Redesigning a minibinder against a Methylobacterium DUF6894 protein

The target is a DUF6894 domain-containing protein from Methylobacterium, modelled with this sequence: MPRFYFDLDDGRHSTPDEEGGDHVDAEAARKELVGSLAQMANDQLPDGNVRDFYGILKDANGKALFKATISLRSGWIT

The starting design is a minibinder of 76 residues: SVTGKMLVRLPKNGKYKVTMGGKTFVIEKDQLAKAIVAMANGEDFEDLFPLEDFDDDDAEILIQITVKDELEDLNN

Predicted starting complex, target first:
């Protein structure tokens, strides 16, 4: 199975993926990337501010294949 | 382009109320990541999460969550 790498950015720190993971294809890896971003966003709730999370899917050669953004906007409702 | 958008309400009782497509679903706190993935993949929330029978929350934080696909912005 080909190996892919997820570079994740929570708006403050970028975390390169030096280990990588094996996936059936790039579409499978993309779904896993979105899942990782979704978990980061869930772990940051509630933030109370605007927060953006970015993910870049790379192949073994370092080629960027896909970029996803999850945006959070929060405020109080009475 | 925007892949999906949901509104999340955080009631006092700790379960999330998620409005998507004009319907409101009850989602456990540890299931929000699953909901975001389902939205991004176009999955049917009615197959995954229970509908809210009534809305009686007293206080809420509204969180708008947007997933954006940026394949056209990638360097090739």
């Amino acid at each position: 199975m080909p190996r892919f790498y997820f570079d994740l950015d929570d708006g403050r720190h970028s975390t390169p993926d030096e280990e990588g993971g094996d996936h059936v294809d790039a579409e499978a890896a993309r779904k896993e990337l979105v899942g990782s971003l979704a978990q980061m966003a869930n772990d940051q709730l509630p933030d109370g501010n605007v927060r953006d999370f970015y993910g870049i899917l790379k192949d073994a050669n370092g080629k960027a294949l896909f970029k996803a953004t999850i945006s959070l906007r929060s405020g109080w409702i009475t | 382009s925007v892949t999906g958008k949901m509104l999340v309400r955080l009631p006092k009782n700790g379960k999330y109320k998620v409005t998507m497509g004009g319907k409101t679903f009850v989602i456990e706190k540890d299931q929000l990541a699953k909901a975001i993935v389902a939205m991004a993949n176009g999955e049917d929330f009615e197959d995954l999460f229970p509908l809210e029978d009534f809305d009686d929350d007293d206080a809420e934080i509204l969180i708008q969550i947007t997933v954006k696909d940026e394949l056209e912005d990638l360097n090739n």

The site combines a strand and a helix. The binder's fourth strand, from Glu60 to Glu70, runs antiparallel to target residues Lys67 to Ile77, with its even-numbered residues forming backbone hydrogen bonds. The binder's first helix rests against target Ala38, Gln39, Asn42 and Leu45, and a loop following the fourth strand covers the area around target Phe66.

All structures here are predictions, and every effect on binding is a computed judgment of the modelled interface, not a measurement. Each variant is built on the working design, the best one so far, and mutations always refer to the binder.

The first variant, I61L/L62Q, ranks about level with the starting design. Binder Leu61 lies against target Trp76 as isoleucine did, while Gln62 keeps the backbone bond to target Gly75 and the contact with Ile77. Backbone pairing needs no particular side chain, which may explain the tolerance. A salt bridge also appears between binder Asp69 and target Arg30, but neither mutation is kept.

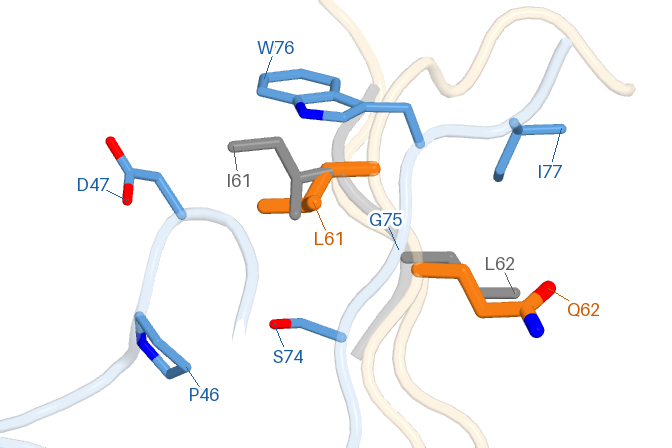
I61L/L62Q beside target Gly75, Trp76 and Ile77, with old side chains in gray, new ones in orange and target residues in blue. Throughout, dashed lines are the polar contacts of just the one model drawn; only those that persist from model to model count as bonds in the text.

E60L/Q64E leaves predicted affinity essentially unchanged. The modelled strand slips by two residues: binder position 60 now bonds to target Gly75 instead of Ile77, and position 64 to target Ser71 instead of Arg73. Such a shift preserves the direction in which side chains point, perhaps making both alignments workable. The starting design stays.

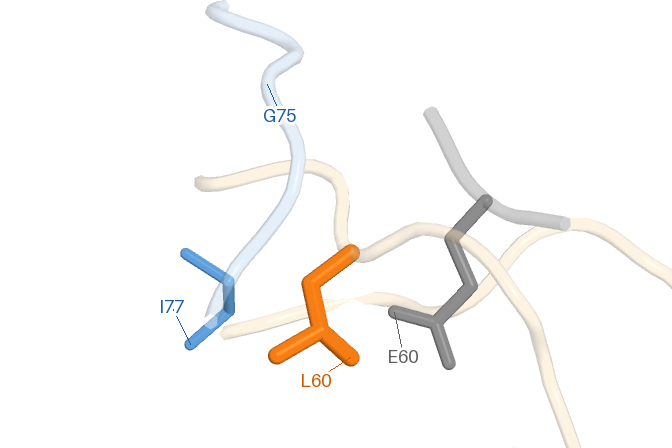
E60L near target Gly75 and Ile77, with the old binder laid onto the new pose.

I61L/D69F/E70D is predicted to be tolerated, with no gain. Binder Phe69 reaches beyond target Phe66 to Val34 and Ala68, and Leu61 adds a contact with target Gly75. The shorter Asp70 keeps its backbone bond to target Lys67 but loses the salt bridge. These effects may cancel, and the variant is set aside.

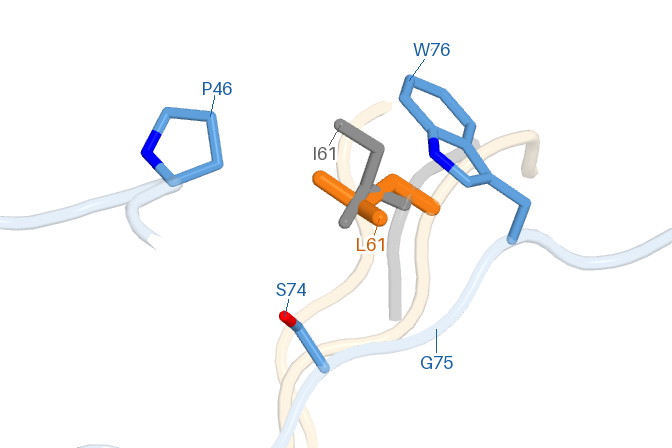
I61L with target Pro46, Gly75 and Trp76.

Y16R/A59T/Q64H ranks about the same as the starting design. Binder Arg16 hydrogen-bonds to target Asn42, which tyrosine only grazed. Thr59 remains at the fringe of target Ile77, and His64 preserves the backbone bond to target Arg73. The added hydrogen bond brings no evident net benefit, and nothing is carried forward.

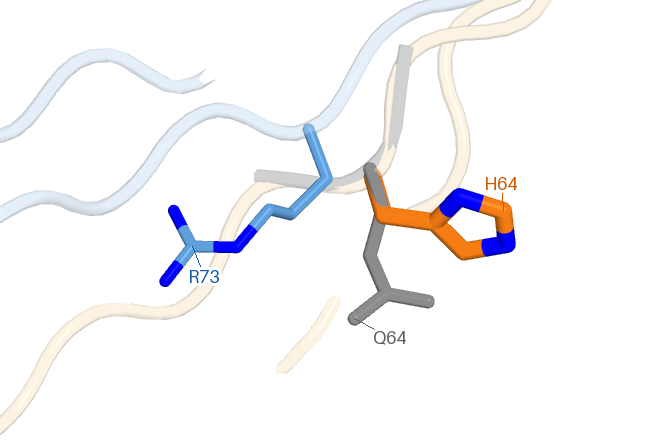
Q64H opposite target Arg73.

With L62F/I63P/L71A, predicted affinity is far lower. No reliable bound arrangement emerges, so new contacts cannot be read. Previously, binder Leu62 paired with target Gly75, Ile63 touched target Leu45 and Leu72, and Leu71 touched target Leu65 and Phe66. Proline is a natural suspect because it lacks an amide hydrogen and distorts strands, although the other mutations may contribute. All three are discarded.

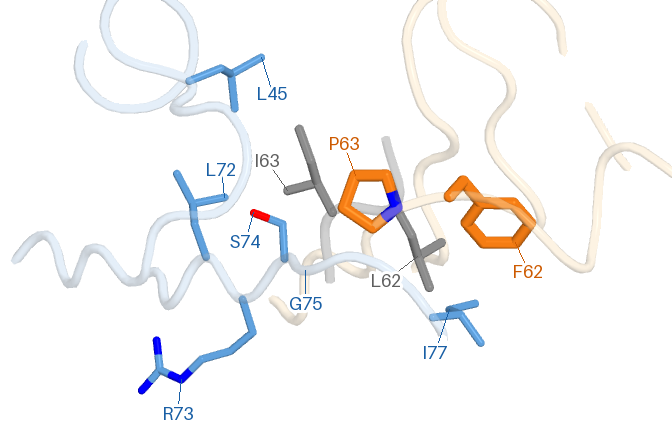
L62F and I63P with target Leu45, Leu72, Gly75 and Ile77.

I61A/D69Q/L71F is predicted to be advantageous and becomes the working design. Binder Gln69 stays against target Phe66 and adds a hydrogen bond to Arg30. Phe71 lies against the same two target residues, where leucine met Leu65 and Phe66; its ring plausibly suits both an aromatic neighbour and the flat end of an arginine. Binder Ala61 still reaches target Trp76. Elsewhere, binder Val67 gains contact with target Ile70, and binder Glu72 extends the backbone pairing to target Leu65. The credit cannot be divided among the three mutations.

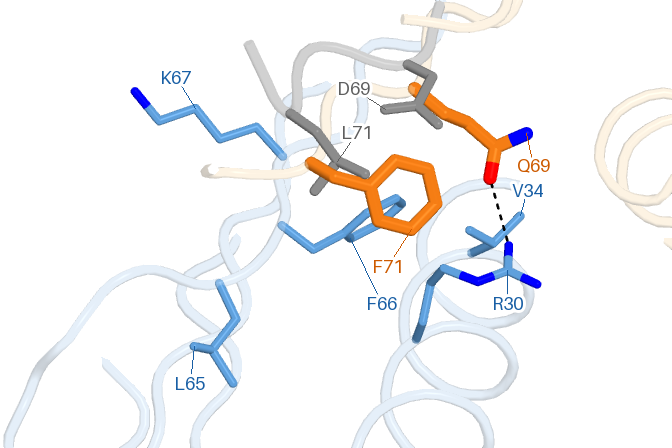
D69Q and L71F near target Arg30, Leu65 and Phe66.

A61V/T66I/Q69L ranks worse than this new working design and is dropped. Binder Val61 and Ile66 preserve the contacts with target Trp76 and Ser71. Leu69 touches target Phe66 and Ala68 but cannot hydrogen-bond to Arg30 through its side chain, and binder Val67 loses target Ile70. A polar partner for the arginine may be worth more than extra hydrophobic surface.

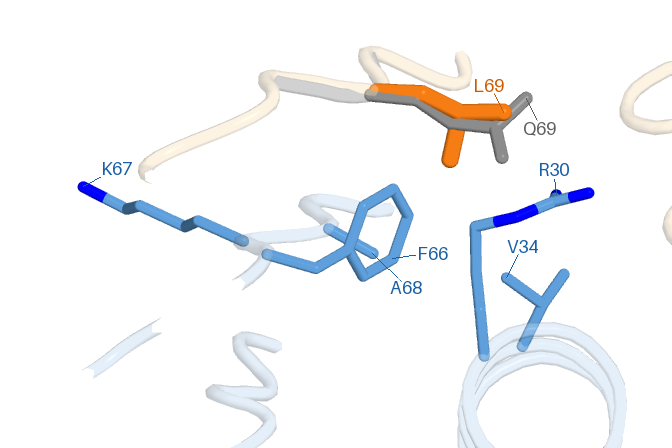
Q69L among target Arg30, Phe66 and Ala68.

Predicted affinity is higher for K29H/E60L, and both mutations are adopted. Binder His29 keeps the backbone hydrogen bond to target Asn42 and bonds to it through the side chain too, while binder Leu32 and Ala33 gain backbone hydrogen bonds to the same residue. Leu60 adds packing against target Trp76 and this time stays paired with Ile77. A better seated helix and hydrophobic cover for the tryptophan could both help.

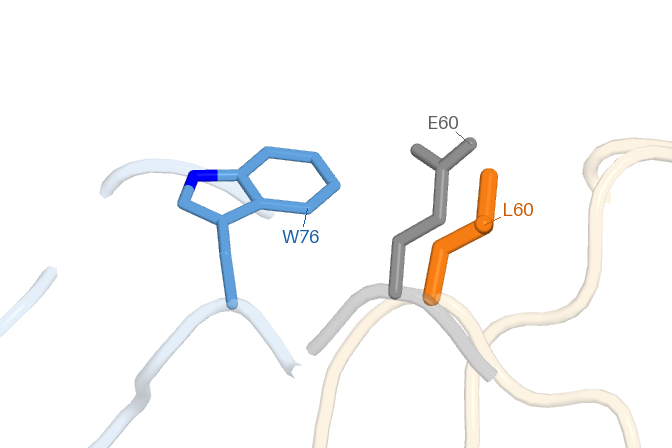
E60L beside target Trp76.

L10R/F71Y is predicted to be damaging. Binder Arg10 still meets target Pro46, and Tyr71 keeps the ring contacts while adding a hydrogen bond to target Arg30. However, target Asn42 loses its bonds to the binder's His29 side chain and Leu32 backbone. A charge at position 10 may unsettle the helix, though the tyrosine cannot be excluded as a cause. The working design is unchanged.

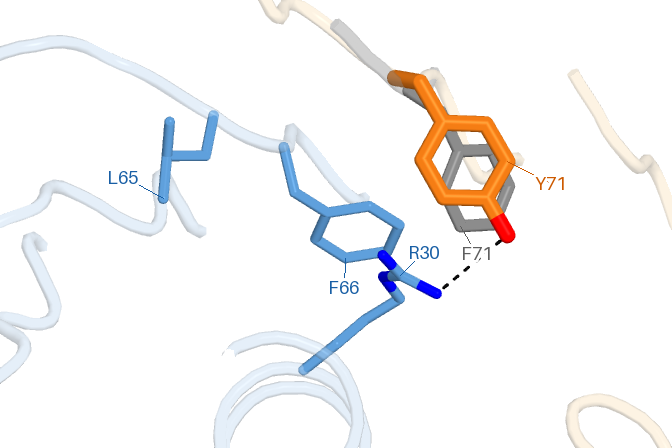
F71Y with target Arg30, Leu65 and Phe66.

Q64F/E70Q ranks far worse and is rejected. The binder can no longer be placed on the target with confidence. In the working design, these positions bond to target Arg73 and Lys67 through backbone atoms that the new residues also possess, so the contacts do not explain the loss. Removing a negative charge near the lysine is one possible factor, and exposing a phenylalanine is another.

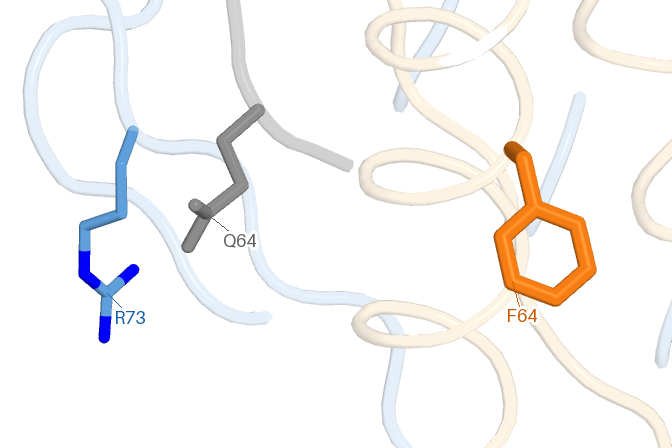
Q64F near target Arg73, with the variant laid onto the earlier design's pose.

L10F/I63V lowers predicted affinity and is not kept. Binder Phe10 touches target Leu45 as well as Pro46, and Val63 retains the contacts with target Leu45 and Ser74. Binder His29, however, loses its hydrogen bonding to target Asn42. The larger ring may crowd the helix, or the smaller valine may give this region less support.

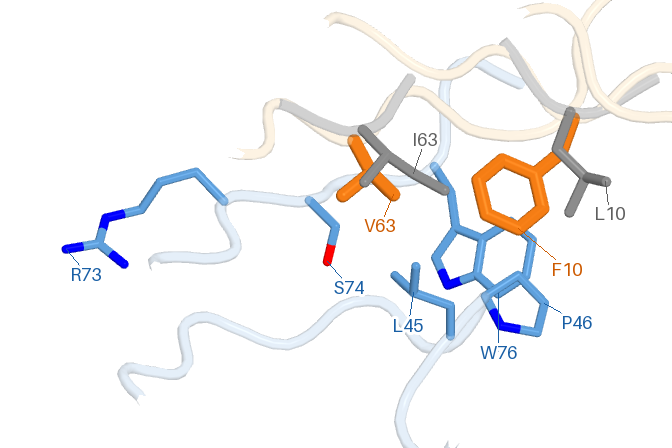
L10F/I63V around target Leu45, Pro46 and Ser74.

L32I/Q64E ranks better and becomes the working design. Binder Ile32 keeps the backbone bond to target Asn42 and the contact with Leu45, and now also packs against that asparagine, perhaps because it branches closer to the backbone. Glu64 pairs with target Arg73 as before; the opposite charges may help, although no salt bridge is modelled. Binder Leu74 gains contact with target Lys67, while His29 gives up its side-chain bond to target Asn42, suggesting that this bond is dispensable.

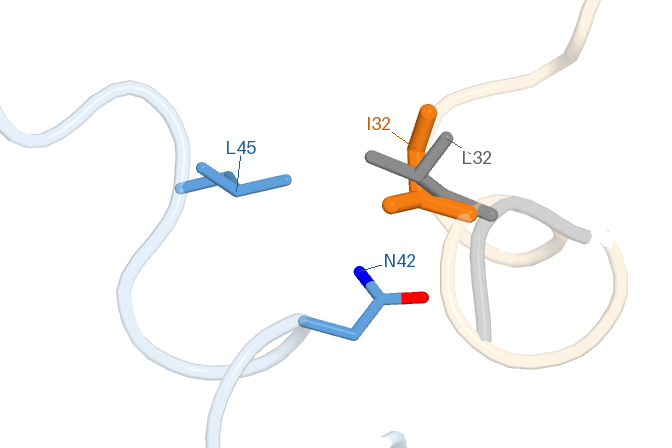
L32I beside target Asn42 and Leu45.

Y16F/I32F is predicted to be severely damaging. Binder Phe32 has the same partners as isoleucine, but Phe16 no longer skims target Pro46, and binder Leu10 loses its packing there. These changes look modest for so large a drop. One reading is that a ring at position 32 is too bulky to let its neighbours settle. Both mutations are dropped.

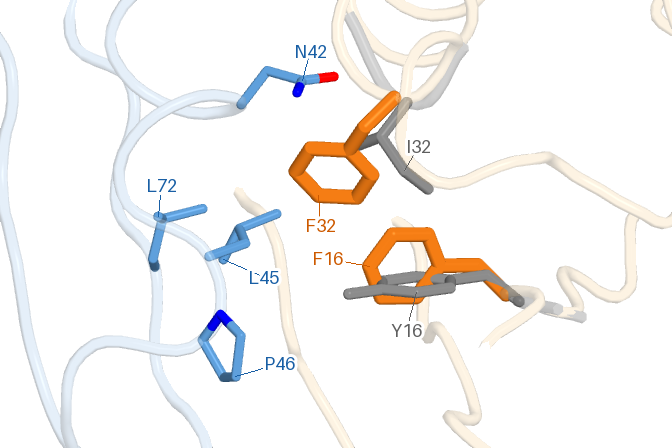
Y16F/I32F with target Asn42, Leu45 and Pro46.

For N13R/D30S/E70D, predicted affinity is lower, and the working design stands. Binder position 13 still has no lasting contact, position 30 still only brushes target Asn42, and Asp70 keeps the backbone bond to target Lys67. The contacts offer no explanation.

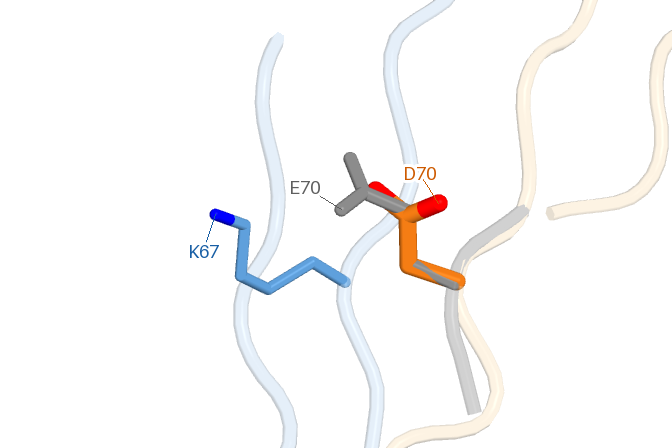
E70D opposite target Lys67.

G4L/I32M ranks worse and is set aside. Binder position 4 makes no stable contact before or after. Met32 keeps the backbone bond to target Asn42 and the contact with Leu45, but stops packing against the asparagine, and binder Leu10 loses target Trp76. Flexible methionine may fill this spot less well than isoleucine, though replacing glycine could also disturb the binder's fold.

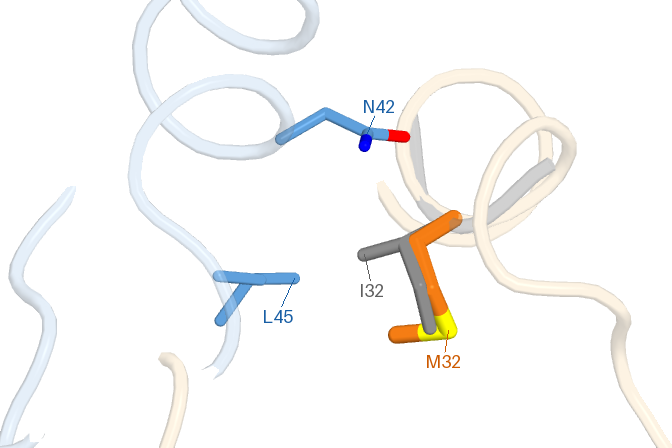
I32M beside target Asn42 and Leu45.

L10E/H29Y gives a much lower predicted affinity and is rejected. Where binder Leu10 packed against target Pro46 and Trp76, glutamate hardly reaches the proline. Tyr29 keeps the histidine's contacts and adds a hydrogen bond to the backbone of target Leu45, while target Ile70 exchanges binder Val67 for Ile36. Placing a carboxylate by a nonpolar patch is a likely cost, although this pair does not isolate it.

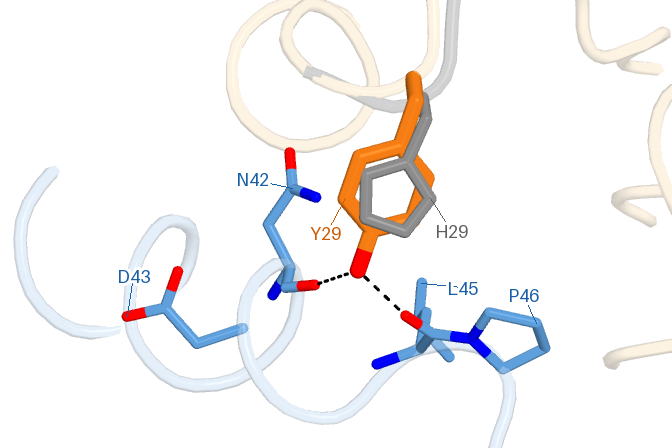
H29Y near target Asn42, Leu45 and Pro46.

G4L/A59P/F71L ranks far worse and is discarded. Returning binder position 71 to leucine keeps target Phe66 but gives up Arg30, consistent with a useful role for the ring. Binder Leu10, Ile63 and Leu74 also lose target Trp76, Ser74 and Lys67, respectively, and new contacts with target Gly48 and Leu65 do not compensate. Binder Leu4 and Pro59 have little or no contact with the target but could act through the fold.

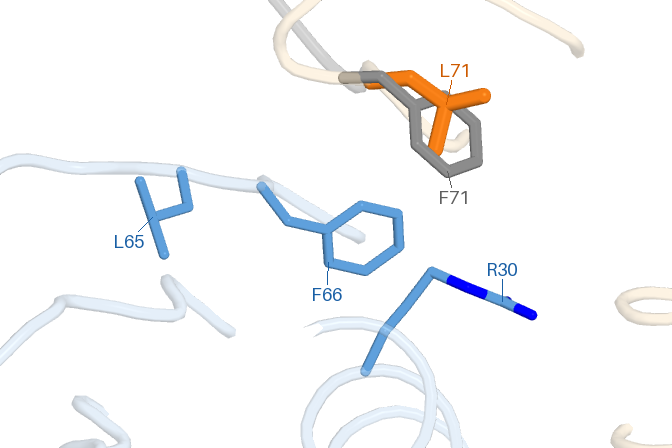
F71L with target Arg30, Leu65 and Phe66.

I32M/F54Y is predicted to be damaging and is not adopted. Binder position 54 has no persistent target contact with either side chain. Met32 again loses the packing against target Asn42, even as binder His29 and Ile65 gain interactions with target Leu45. The same loss alongside two different companion mutations strengthens the case for isoleucine.

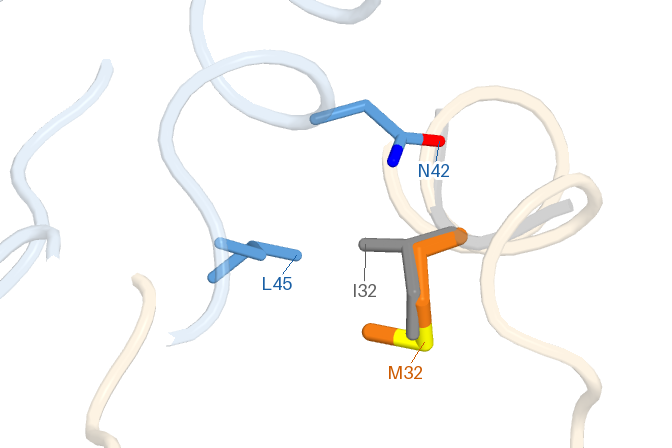
I32M with target Asn42 and Leu45.

With Y16V/E72F/D73I, predicted affinity is lower. Binder Phe72 packs against target Ala64, Leu65 and Lys67 and pairs with the Leu65 backbone, where glutamate made only glancing contact. Yet Val16 and Ile73 lose their light touch on the target, and binder Leu10 and Leu74 release target Trp76 and Lys67. Target Ile70 again passes from binder Val67 to Ile36. The local gain appears to be outweighed, and the variant is dropped.

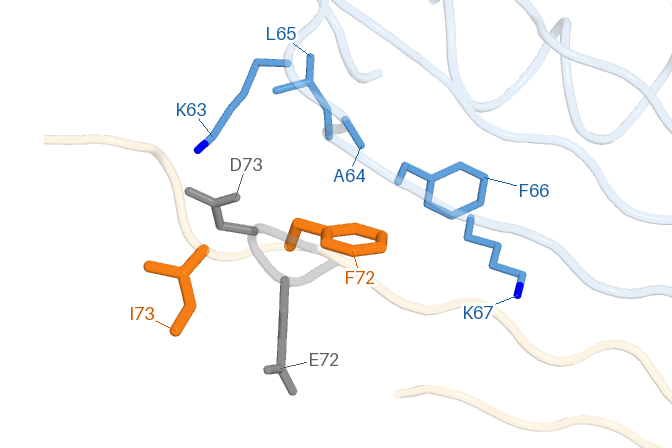
E72F and D73I near target Ala64, Leu65 and Lys67.

The best design overall carries K29H/L32I/E60L/I61A/Q64E/D69Q/L71F. It ranks far better than the start, and its interface is predicted with confidence. Its sequence is: SVTGKMLVRLPKNGKYKVTMGGKTFVIEHDQIAKAIVAMANGEDFEDLFPLEDFDDDDALALIEITVKQEFEDLNN

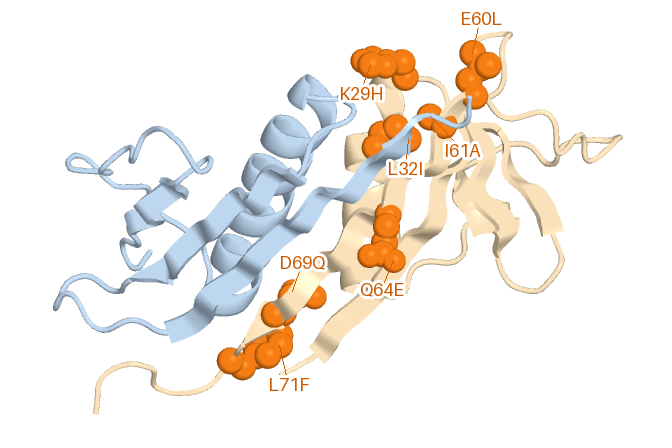
The final complex, with the target in pale blue, the binder in pale orange and side chains that differ from the start as orange spheres.

For this target, the predictions favor an unbroken binder strand from position 60 to 70, paired with target Lys67 to Ile77. Leucine at 60 and alanine at 61 meet target Trp76, while branched hydrophobic residues at 63, 65 and 67 meet target Leu45, Leu72 and Ile70. Glutamates at 64 and 70 sit opposite target Arg73 and Lys67. At one end of the strand, glutamine at 69 and phenylalanine at 71 are the favored partners for target Arg30 and Phe66. On the binder helix, histidine at 29, isoleucine at 32 and alanine at 33 gather around target Asn42, and a nonpolar leucine at binder position 10 bridges target Pro46 and Trp76.

The predictions disfavor variants with proline in the pairing strand, a charged or aromatic residue at 10, methionine or phenylalanine at 32, a replacement for phenylalanine at 71, or the combination Q64F/E70Q. Because mutations come in groups, each single-position preference is an inference. The broader pattern is that a new contact seldom improves the ranking when the binder also loosens its hold around target Arg30, Asn42, Pro46 or Trp76.